A binder for this site on a PIN domain protein has to cover exposed hydrophobic side chains while accommodating the charged and polar groups right beside them. Covering a leucine is generally favorable, but a polar group that loses its water needs a new partner.

Target sequence: MNKTKQRAYIDTSVTGGCEDEEFRSWSIQLFEEFRQGLKTAVVSNLTRREIEGAPESVKNILLSIPLTNIENVFLTEEAESLAQNYIDDRAVGARHITDAQHIAIASVERVDVLVSWNFRHIVNIDRIHAFNSVNLKLGYHMLEIRSPREVIHEKEV

Starting design, a 67-residue helical minibinder: STEEAAEAFYRKARQGAVTREQLARFVKMLVREERPALLQLVLAGALEGGFPPDDEEARRLVERLAQ

In silico complex, binder last:
């Protein structure tokens, strides 16, 4: 059953969004979907490192996901190489290597969607096209990149 | 580093290659170090490898560390 669930990679902005008045409702709904097992939360060691500096309330939200609904992934040498290719092709600037690394991990692990509130460097139409141009050139699949608002289940049509 | 040790433990644990005593010892170390995100990772690996006996027991431990 978990093979058919949507595998959603999350960065720290998604978890932090649960404490942000602007993003709270969508982030909370997304985490409820993880808790219910409607989606698999794909969490990297990069995300775990970033959350170490977050408030305890934000850490508790990540910790609330049942262990069976989490997929653990890692910043591998392959992902580091792909992130450097994003920098070399100017999909993102070198000072934003961490953003490139999130995208690279999600691409290498072939997640169904990367979910983020980082509109400046990740969830941005020109950036998405640039990352996916590199992915296709190097033989990776296209990566769906969306905000939490775009991936949660709509109750009305 | 503690992060590297937890990642190595995760890889062994998910393959069923750790004992209950090894898990307990590593969990105690992560509790002492106040590293709940790494504890979540290690417990996930252990569960994937066939123990602890249930998710509820593992979750209570993680929740206590988060407070």
């Amino acid at each position: 059953m978990n093979k058919t669930k949507q595998r959603a990679y999350i960065d720290t902005s998604v978890t932090g969004g649960c404490e942000d008045e602007e993003f709270r409702s969508w982030s909370i709904q997304l985490f409820e979907e993880f808790r219910q097992g409607l989606k698999t939360a794909v969490v990297s060691n990069l995300t775990r490192r970033e959350i170490e500096g977050a408030p305890e309330s934000v850490k508790n939200i990540l910790l609330s996901i049942p262990l069976t609904n989490i997929e653990n992934v890692f910043l591998t040498e392959e992902a580091e190489s792909l992130a450097q290719n994003y920098i070399d092709d100017r999909a993102v600037g070198a000072r934003h290597i961490t953003d490139a690394q999130h995208i690279a991990i999600a691409s290498v692990e072939r997640v169904d969607v990367l979910v983020s509130w980082n509109f400046r460097h990740i969830v941005n139409i020109d950036r998405i096209h640039a990352f996916n141009s590199v992915n296709l050139k190097l033989g990776y699949h296209m990566l769906e990149i969306r905000s939490p608002r775009e991936v949660i289940h709509e109750k009305e049509v | 580093s503690t992060e590297e040790a937890a990642e190595a433990f995760y890889r062994k644990a998910r393959q069923g290659a750790v004992t209950r005593e090894q898990l307990a010892r590593f969990v105690k170390m992560l509790v002492r170090e106040e590293r709940p995100a790494l504890l979540q990772l290690v417990l996930a690996g252990a569960l994937e490898g066939g123990f602890p006996p249930d998710d509820e027991e593992a979750r209570r431990l993680v929740e206590r560390l988060a407070q």

The structures and effects on binding described here are computational predictions, not measurements.

At the start, binder helix 3 lies across target R48, L63, L67 and I70, while helix 1 meets target N45 and R49. Both helices reach target N72 and F74. Each candidate is made from, and compared with, the working design, meaning the best one so far.

## Candidate 1: L41D

With L41D, the binder is expected to bind far less tightly. Binder L41, in helix 3, rests against target R48, N72 and F74, whereas the aspartate variant has no reliable bound arrangement. A short, charged side chain probably gives up that packing and is costly to pull out of water. Leucine stays.

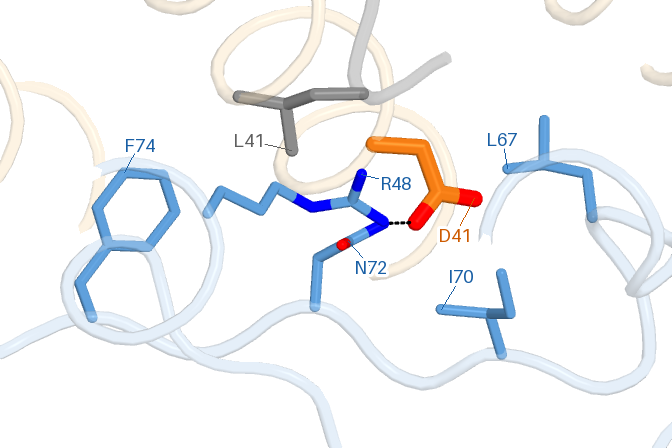
L41D near target R48, N72 and F74, with the old side chain gray, the new one orange and target residues blue. Each close-up shows one of several predicted models, with close polar atoms joined by dashes; the discussion ignores those that don't recur across predictions.

## Candidate 2: R11H+Q22E

Versus the working design, R11H+Q22E is predicted to bind better. In helix 1, R11 has no lasting target contact, but histidine settles against target F74, plausibly because two rings pack well together. Position 22, in helix 2, stays off the target. Histidine is the more obvious contributor, though the mutations are not tested apart. Both carry forward.

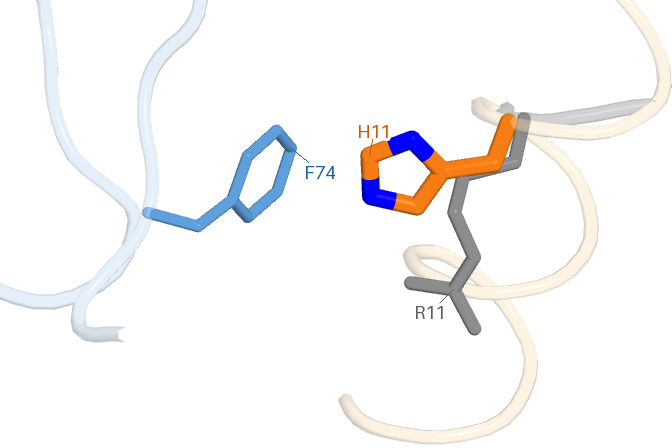
R11H beside target F74.

## Candidate 3: A37F

According to the prediction, A37F makes the binder no better or worse at holding the target. Alanine, in helix 3, makes a backbone hydrogen bond to target R48. Phenylalanine trades it for packing against target R48, I51, K59, L62 and L63, while binder E7 loses packing on target N45. Gains and losses may cancel, and the mutation is not kept.

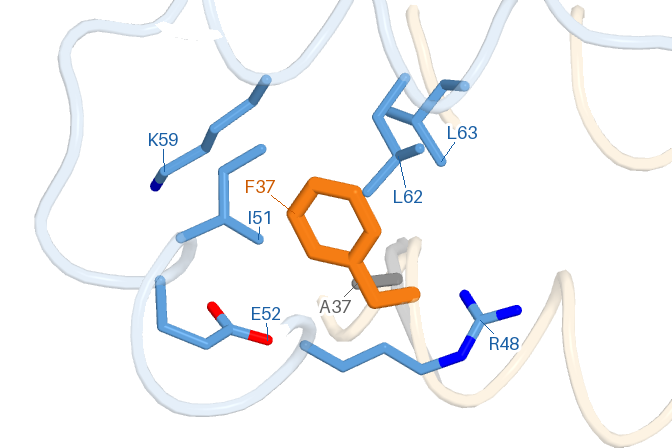
A37F among target R48, I51, K59, L62 and L63.

## Candidate 4: Q40R+L41I

The predicted affinity of Q40R+L41I comes out far behind that of the working design. Binder Q40, in helix 3, hydrogen-bonds to target R48 and the backbone of target L62, and lies against target L63 and I70. The variant cannot be placed on the target with confidence. Arginine could repel target R48, and isoleucine could disturb the packing at 41, but their shares are unknown. Both are dropped.

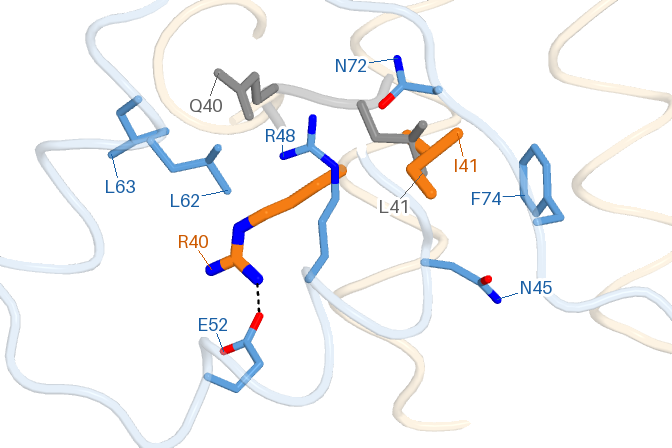
Q40R+L41I with target R48, L62, N72 and F74.

## Candidate 5: Q40E

With Q40E in place, modelled binding falls sharply. Glutamate forms a salt bridge with target R48, but loses the bond to the target's L62 backbone and exchanges contact with target I70 for L67. Glutamine's amide can both donate and accept hydrogen bonds, while a carboxylate only accepts. Losing the donor appears to cost more than the charge pair returns, so glutamine stays.

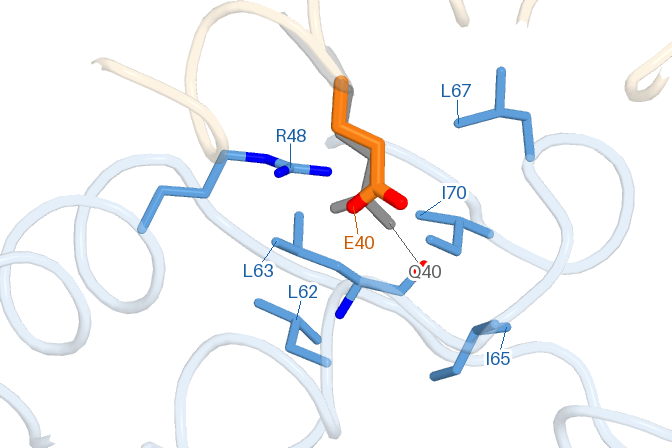
Q40E with target R48, L62, L67 and I70.

## Candidate 6: A37I

A37I yields what is predicted to be a tighter binder. Isoleucine preserves the backbone hydrogen bond to target R48 and adds packing against target R48, I51, E52, K59 and L63. Even charged residues offer carbon stems to pack against. Unlike phenylalanine, isoleucine seems to fill this space without displacing the backbone. Meanwhile, the salt bridge to target R49 passes from binder E3 to E7. A37I joins the working design.

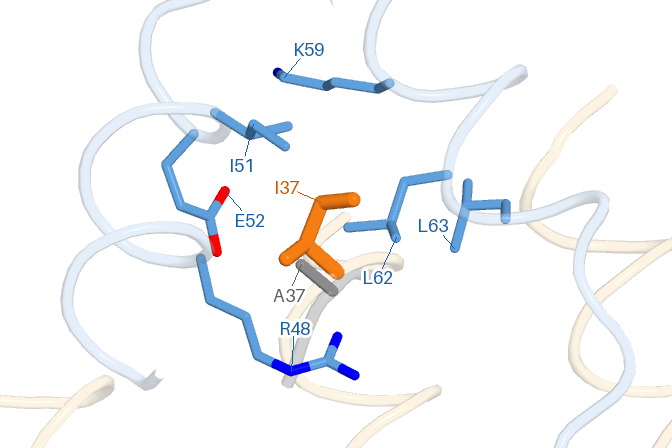
A37I among target R48, I51, E52, K59 and L63.

## Candidate 7: K12R+A17E

With K12R+A17E, the binder is expected to bind about as tightly. Neither position 12 in helix 1 nor position 17 in a loop engages the target steadily, before or after, which fits the neutral result. Neither mutation is kept.

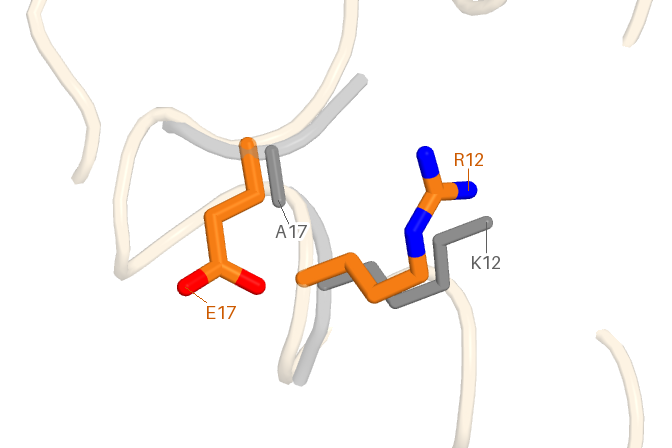
K12R+A17E, with no target residue near enough to draw.

## Candidate 8: I37V+Q40S+L41A

Versus the working design, I37V+Q40S+L41A is computed to bind far worse. All three helix 3 side chains shrink. V37 and A41 touch only target R48, and S40 merely grazes target L63 and L67, without glutamine's hydrogen bonds. Binder E7 also loses contacts with target N45 and R49. The smaller residues probably leave the interface underfilled, and the set is discarded.

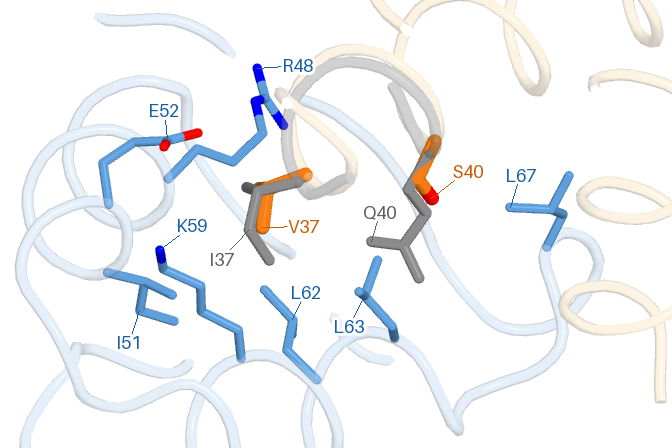
I37V+Q40S with target R48, I51, L63 and L67.

## Candidate 9: R35K+P52I+R64K

According to the prediction, R35K+P52I+R64K makes the binder better at holding the target. Binder loop residue 35 goes from a salt bridge with target E52 to simple packing against it. Binder positions 52 (a loop) and 64 (helix 4) remain out of steady contact.

Elsewhere, binder I37 gains target L62, binder L41 regains target F74, and target R49 pairs with binder E3 again instead of E7. The binder may sit more snugly, but the mutated residues' own contacts do not explain the gain. All three carry forward.

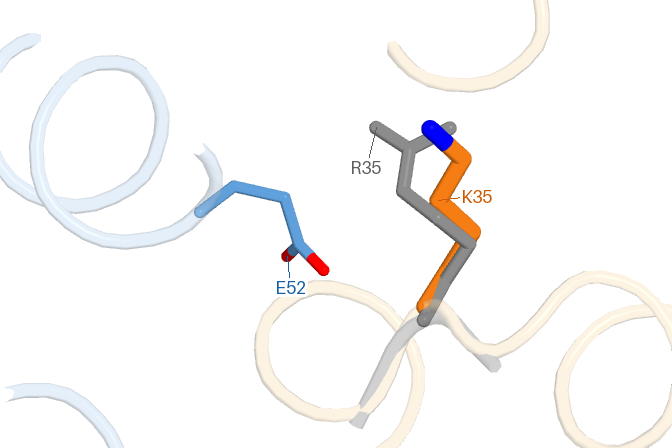
R35K beside target E52.

## Candidate 10: E3D+L47R

The computed affinity of E3D+L47R comes out about even with that of the working design. In helix 1, the shorter D3 still touches target R49 but cedes the salt bridge to binder E7. In helix 3, R47 keeps leucine's contact with target T68 and loses target L67. These losses seem tolerable, but the pair is not adopted.

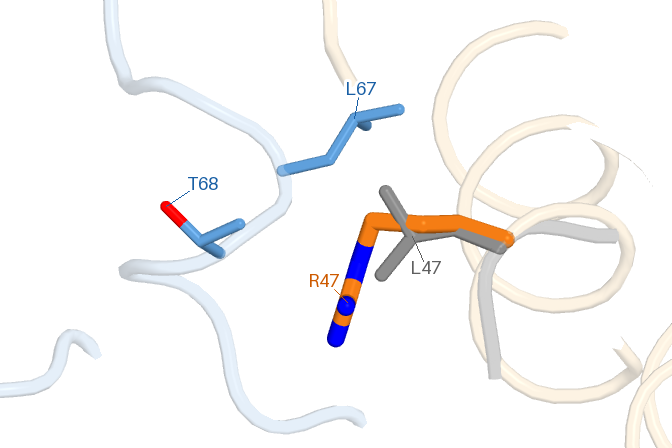
L47R beside target L67 and T68.

## Candidate 11: S1Q+P36V+Q40E

With S1Q+P36V+Q40E in place, predicted binding falls. Binder residue 1 stays clear of the target, and valine at 36, in helix 3, touches target L63 as proline does. E40 again gains a salt bridge to target R48 and loses the bond to the target's L62 backbone. Given its effect alone, Q40E is the likely cause. None is kept.

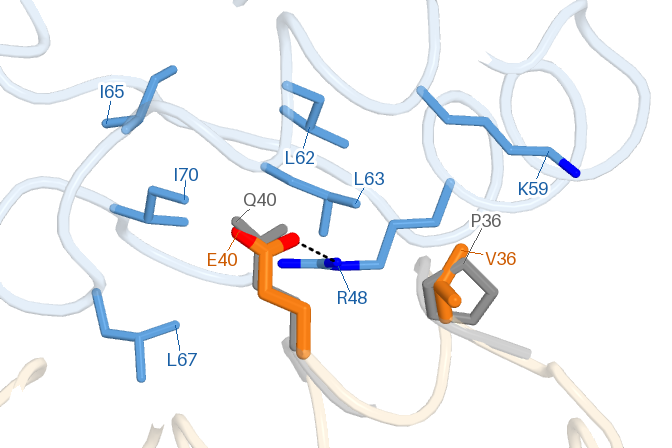
P36V+Q40E with target R48, L62, L63 and L67.

## Candidate 12: E3I

E3I yields a binder modelled as equivalent to the working design. Isoleucine lies against target R49 but cannot form glutamate's salt bridge. Binder E7 takes that role, perhaps compensating. Binder L41 and L47 lose touch with target F74 and T68, respectively, at no evident net cost. E3 stays.

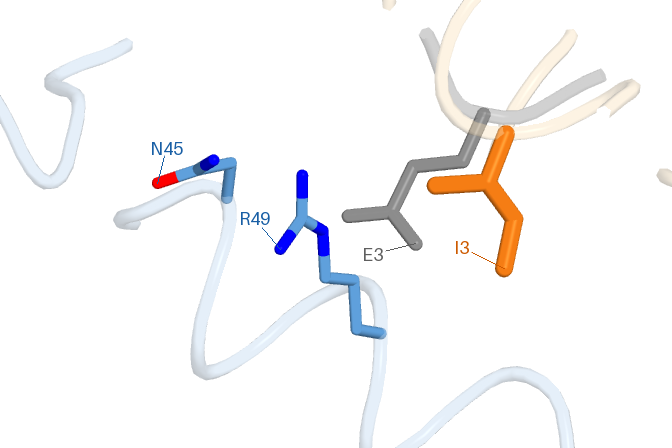
E3I near target N45 and R49.

## Candidate 13: L41K

With L41K, the binder is expected to bind far less tightly. Where leucine fits against target R48, N72 and F74, lysine gives no dependable model of the complex. Repulsion from target R48 may contribute, but aspartate also fares badly, so the simpler inference is that this position needs hydrophobic packing and tolerates neither charge. Leucine remains.

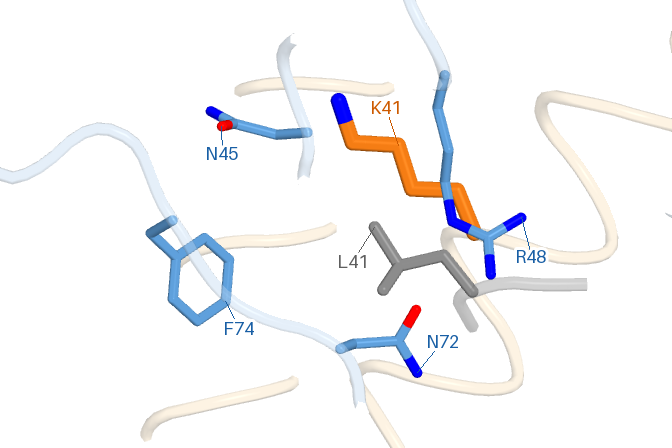
L41K with target N45, R48, N72 and F74.

## Candidate 14: H11L+L38K+L41Y

Versus the working design, H11L+L38K+L41Y is predicted to bind much worse. L11 still meets target F74. In helix 3, K38 replaces a backbone hydrogen bond to target E52 with a salt bridge. Binder Y41 and Y10 both lack contact with target F74, binder I37 loses its backbone bond to target R48, and binder E3 comes near the like-charged target E52. Bulky tyrosine may shift the interface, although its effect is not isolated. The set is dropped.

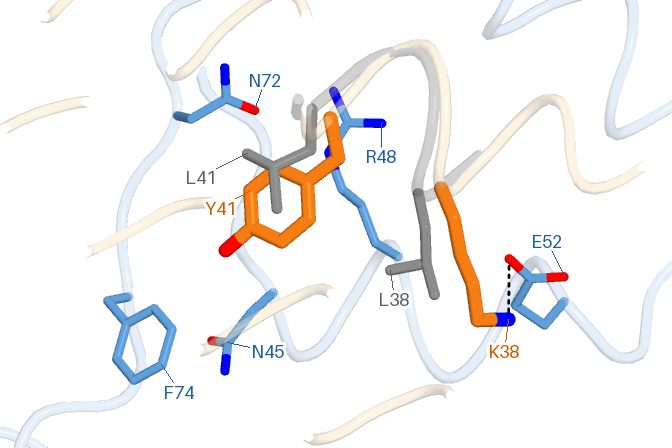
L38K+L41Y with target R48, E52, N72 and F74.

## Candidate 15: Y10V+Q40M

According to the prediction, Y10V+Q40M makes the binder far worse at holding the target. In helix 1, V10 keeps tyrosine's contact with target F74 but not N72. M40 lies against target L62, L63 and I70 without glutamine's hydrogen bonds. Binder E7 and I37 lose their bonds to target N45 and R48, respectively. A new bond from binder R14 to the target's N72 backbone apparently cannot compensate. Neither mutation is kept.

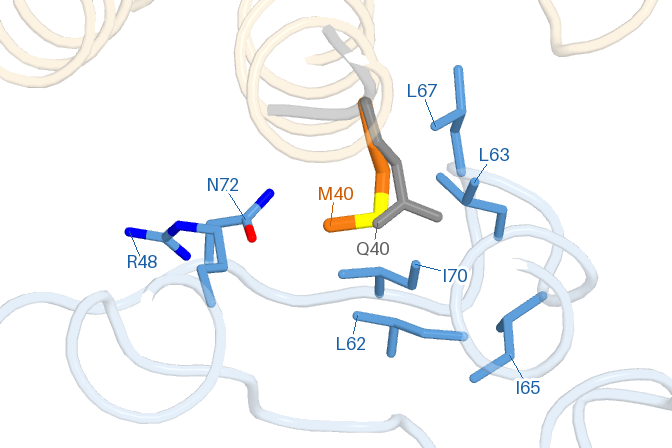
Q40M with target R48, L62, L63 and I70.

## Candidate 16: E7D+I37E+A44R

The modelled affinity of E7D+I37E+A44R comes out far behind that of the working design. No trustworthy complex emerges, so only the old contacts offer clues. Shortening E7 in helix 1 may break its hydrogen bond to target N45, and E37 would put a charge near target I51, E52 and L63. In helix 3, A44 only brushes target L67 and N72, but arginine might crowd them. All three are discarded.

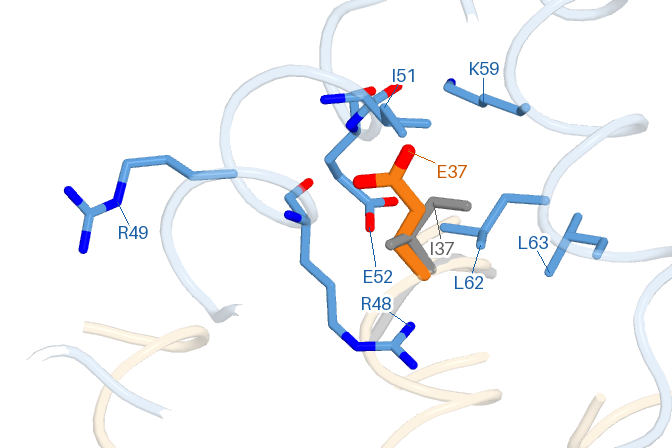
I37E, laid onto the earlier design's pose, near target R48, I51, E52 and L63.

## Candidate 17: E3W

With E3W in place, predicted binding stays level. Tryptophan gives up the salt bridge to target R49 and spreads over target R48, R49 and E52. Binder E7 and K35 form salt bridges with target R49 and E52, respectively, while binder I37 loses packing on target E52 and L62. The ring seems to redistribute contacts without net benefit, and E3 is retained.

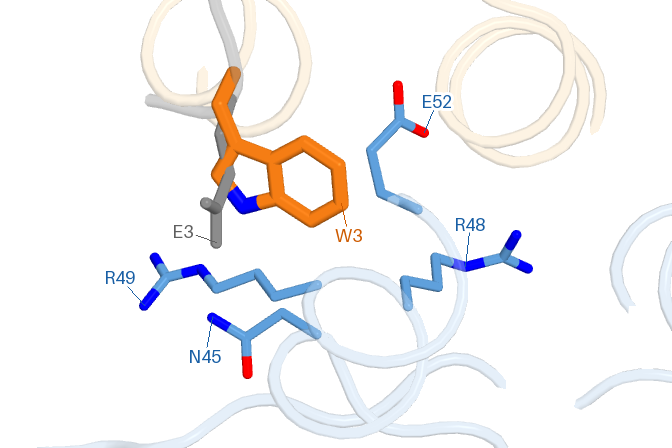
E3W near target R48, R49 and E52.

## Candidate 18: I37Q+L47F

I37Q+L47F yields a far looser binder in the prediction. Q37 adds hydrogen bonds to target R48 and the target's K59 backbone, but its packing shrinks to target I51 and L63. F47 keeps target T68 and loses L67. Binder D55, in helix 4, stops packing against target P66 and L67, as does binder L41 against target R48. Lost packing plausibly outweighs the new polar bonds, though either mutation could be responsible. Both are dropped.

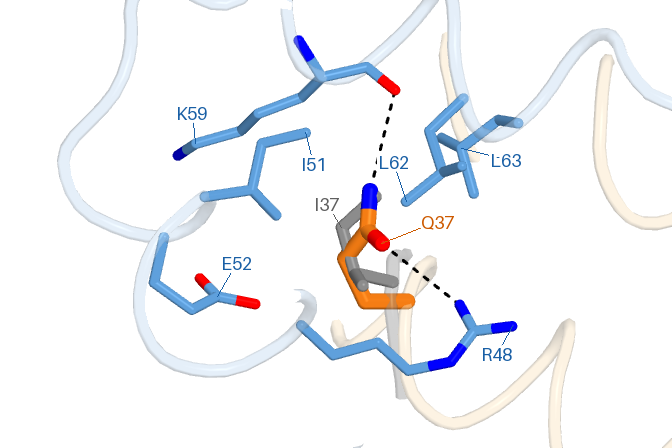
I37Q among target R48, I51, K59 and L63.

## Candidate 19: L38I

With L38I, the binder is expected to bind about as tightly. Both residues make a backbone hydrogen bond to target E52, which may explain why this conservative swap matters little. Binder Q40 gains packing on target R48, and the salt bridge to target R49 moves from binder E3 to E7. Leucine stays.

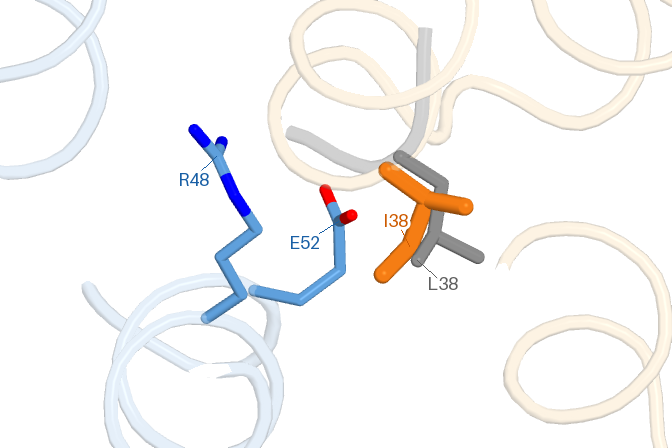
L38I beside target R48 and E52.

## What this target wants

The best design overall is candidate 9, which carries R11H+Q22E+R35K+A37I+P52I+R64K. It has a confidently modelled interface and is predicted to bind far better than the start.

Final sequence: STEEAAEAFYHKARQGAVTREELARFVKMLVREEKPILLQLVLAGALEGGFIPDDEEARRLVEKLAQ

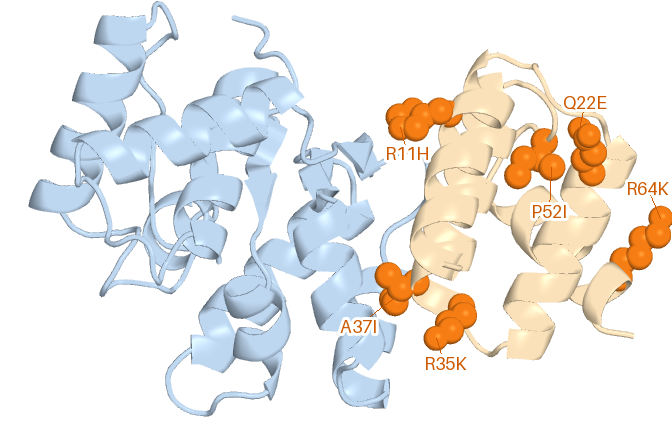
The final complex, with the target pale blue, the binder pale orange and side chains that differ from the start as orange spheres.

The predictions favor an interface built on binder positions 37, 40 and 41 of helix 3. At 37 they favor isoleucine, which packs broadly while preserving the backbone bond to target R48; phenylalanine offers no gain over alanine. At 40 they favor glutamine, whose neutral amide links target R48 with the target's L62 backbone. At 41 they favor leucine against target R48, N72 and F74.

Around this core, the favored design sets the rings of binder Y10 and H11 against target F74 and bonds binder E7 to target N45, though none of these is tested alone. Binder position 3 accepts varied side chains, perhaps because E7 can pair with target R49 instead.

The predictions argue against either charge at 41, against giving up the amide at 40 and against shrinking the core residues together. Polar residues at 37 also look unfavorable, though they appear only in combinations. Here, a new salt bridge appears to be a poor trade for close packing or a well-placed hydrogen bond to the backbone.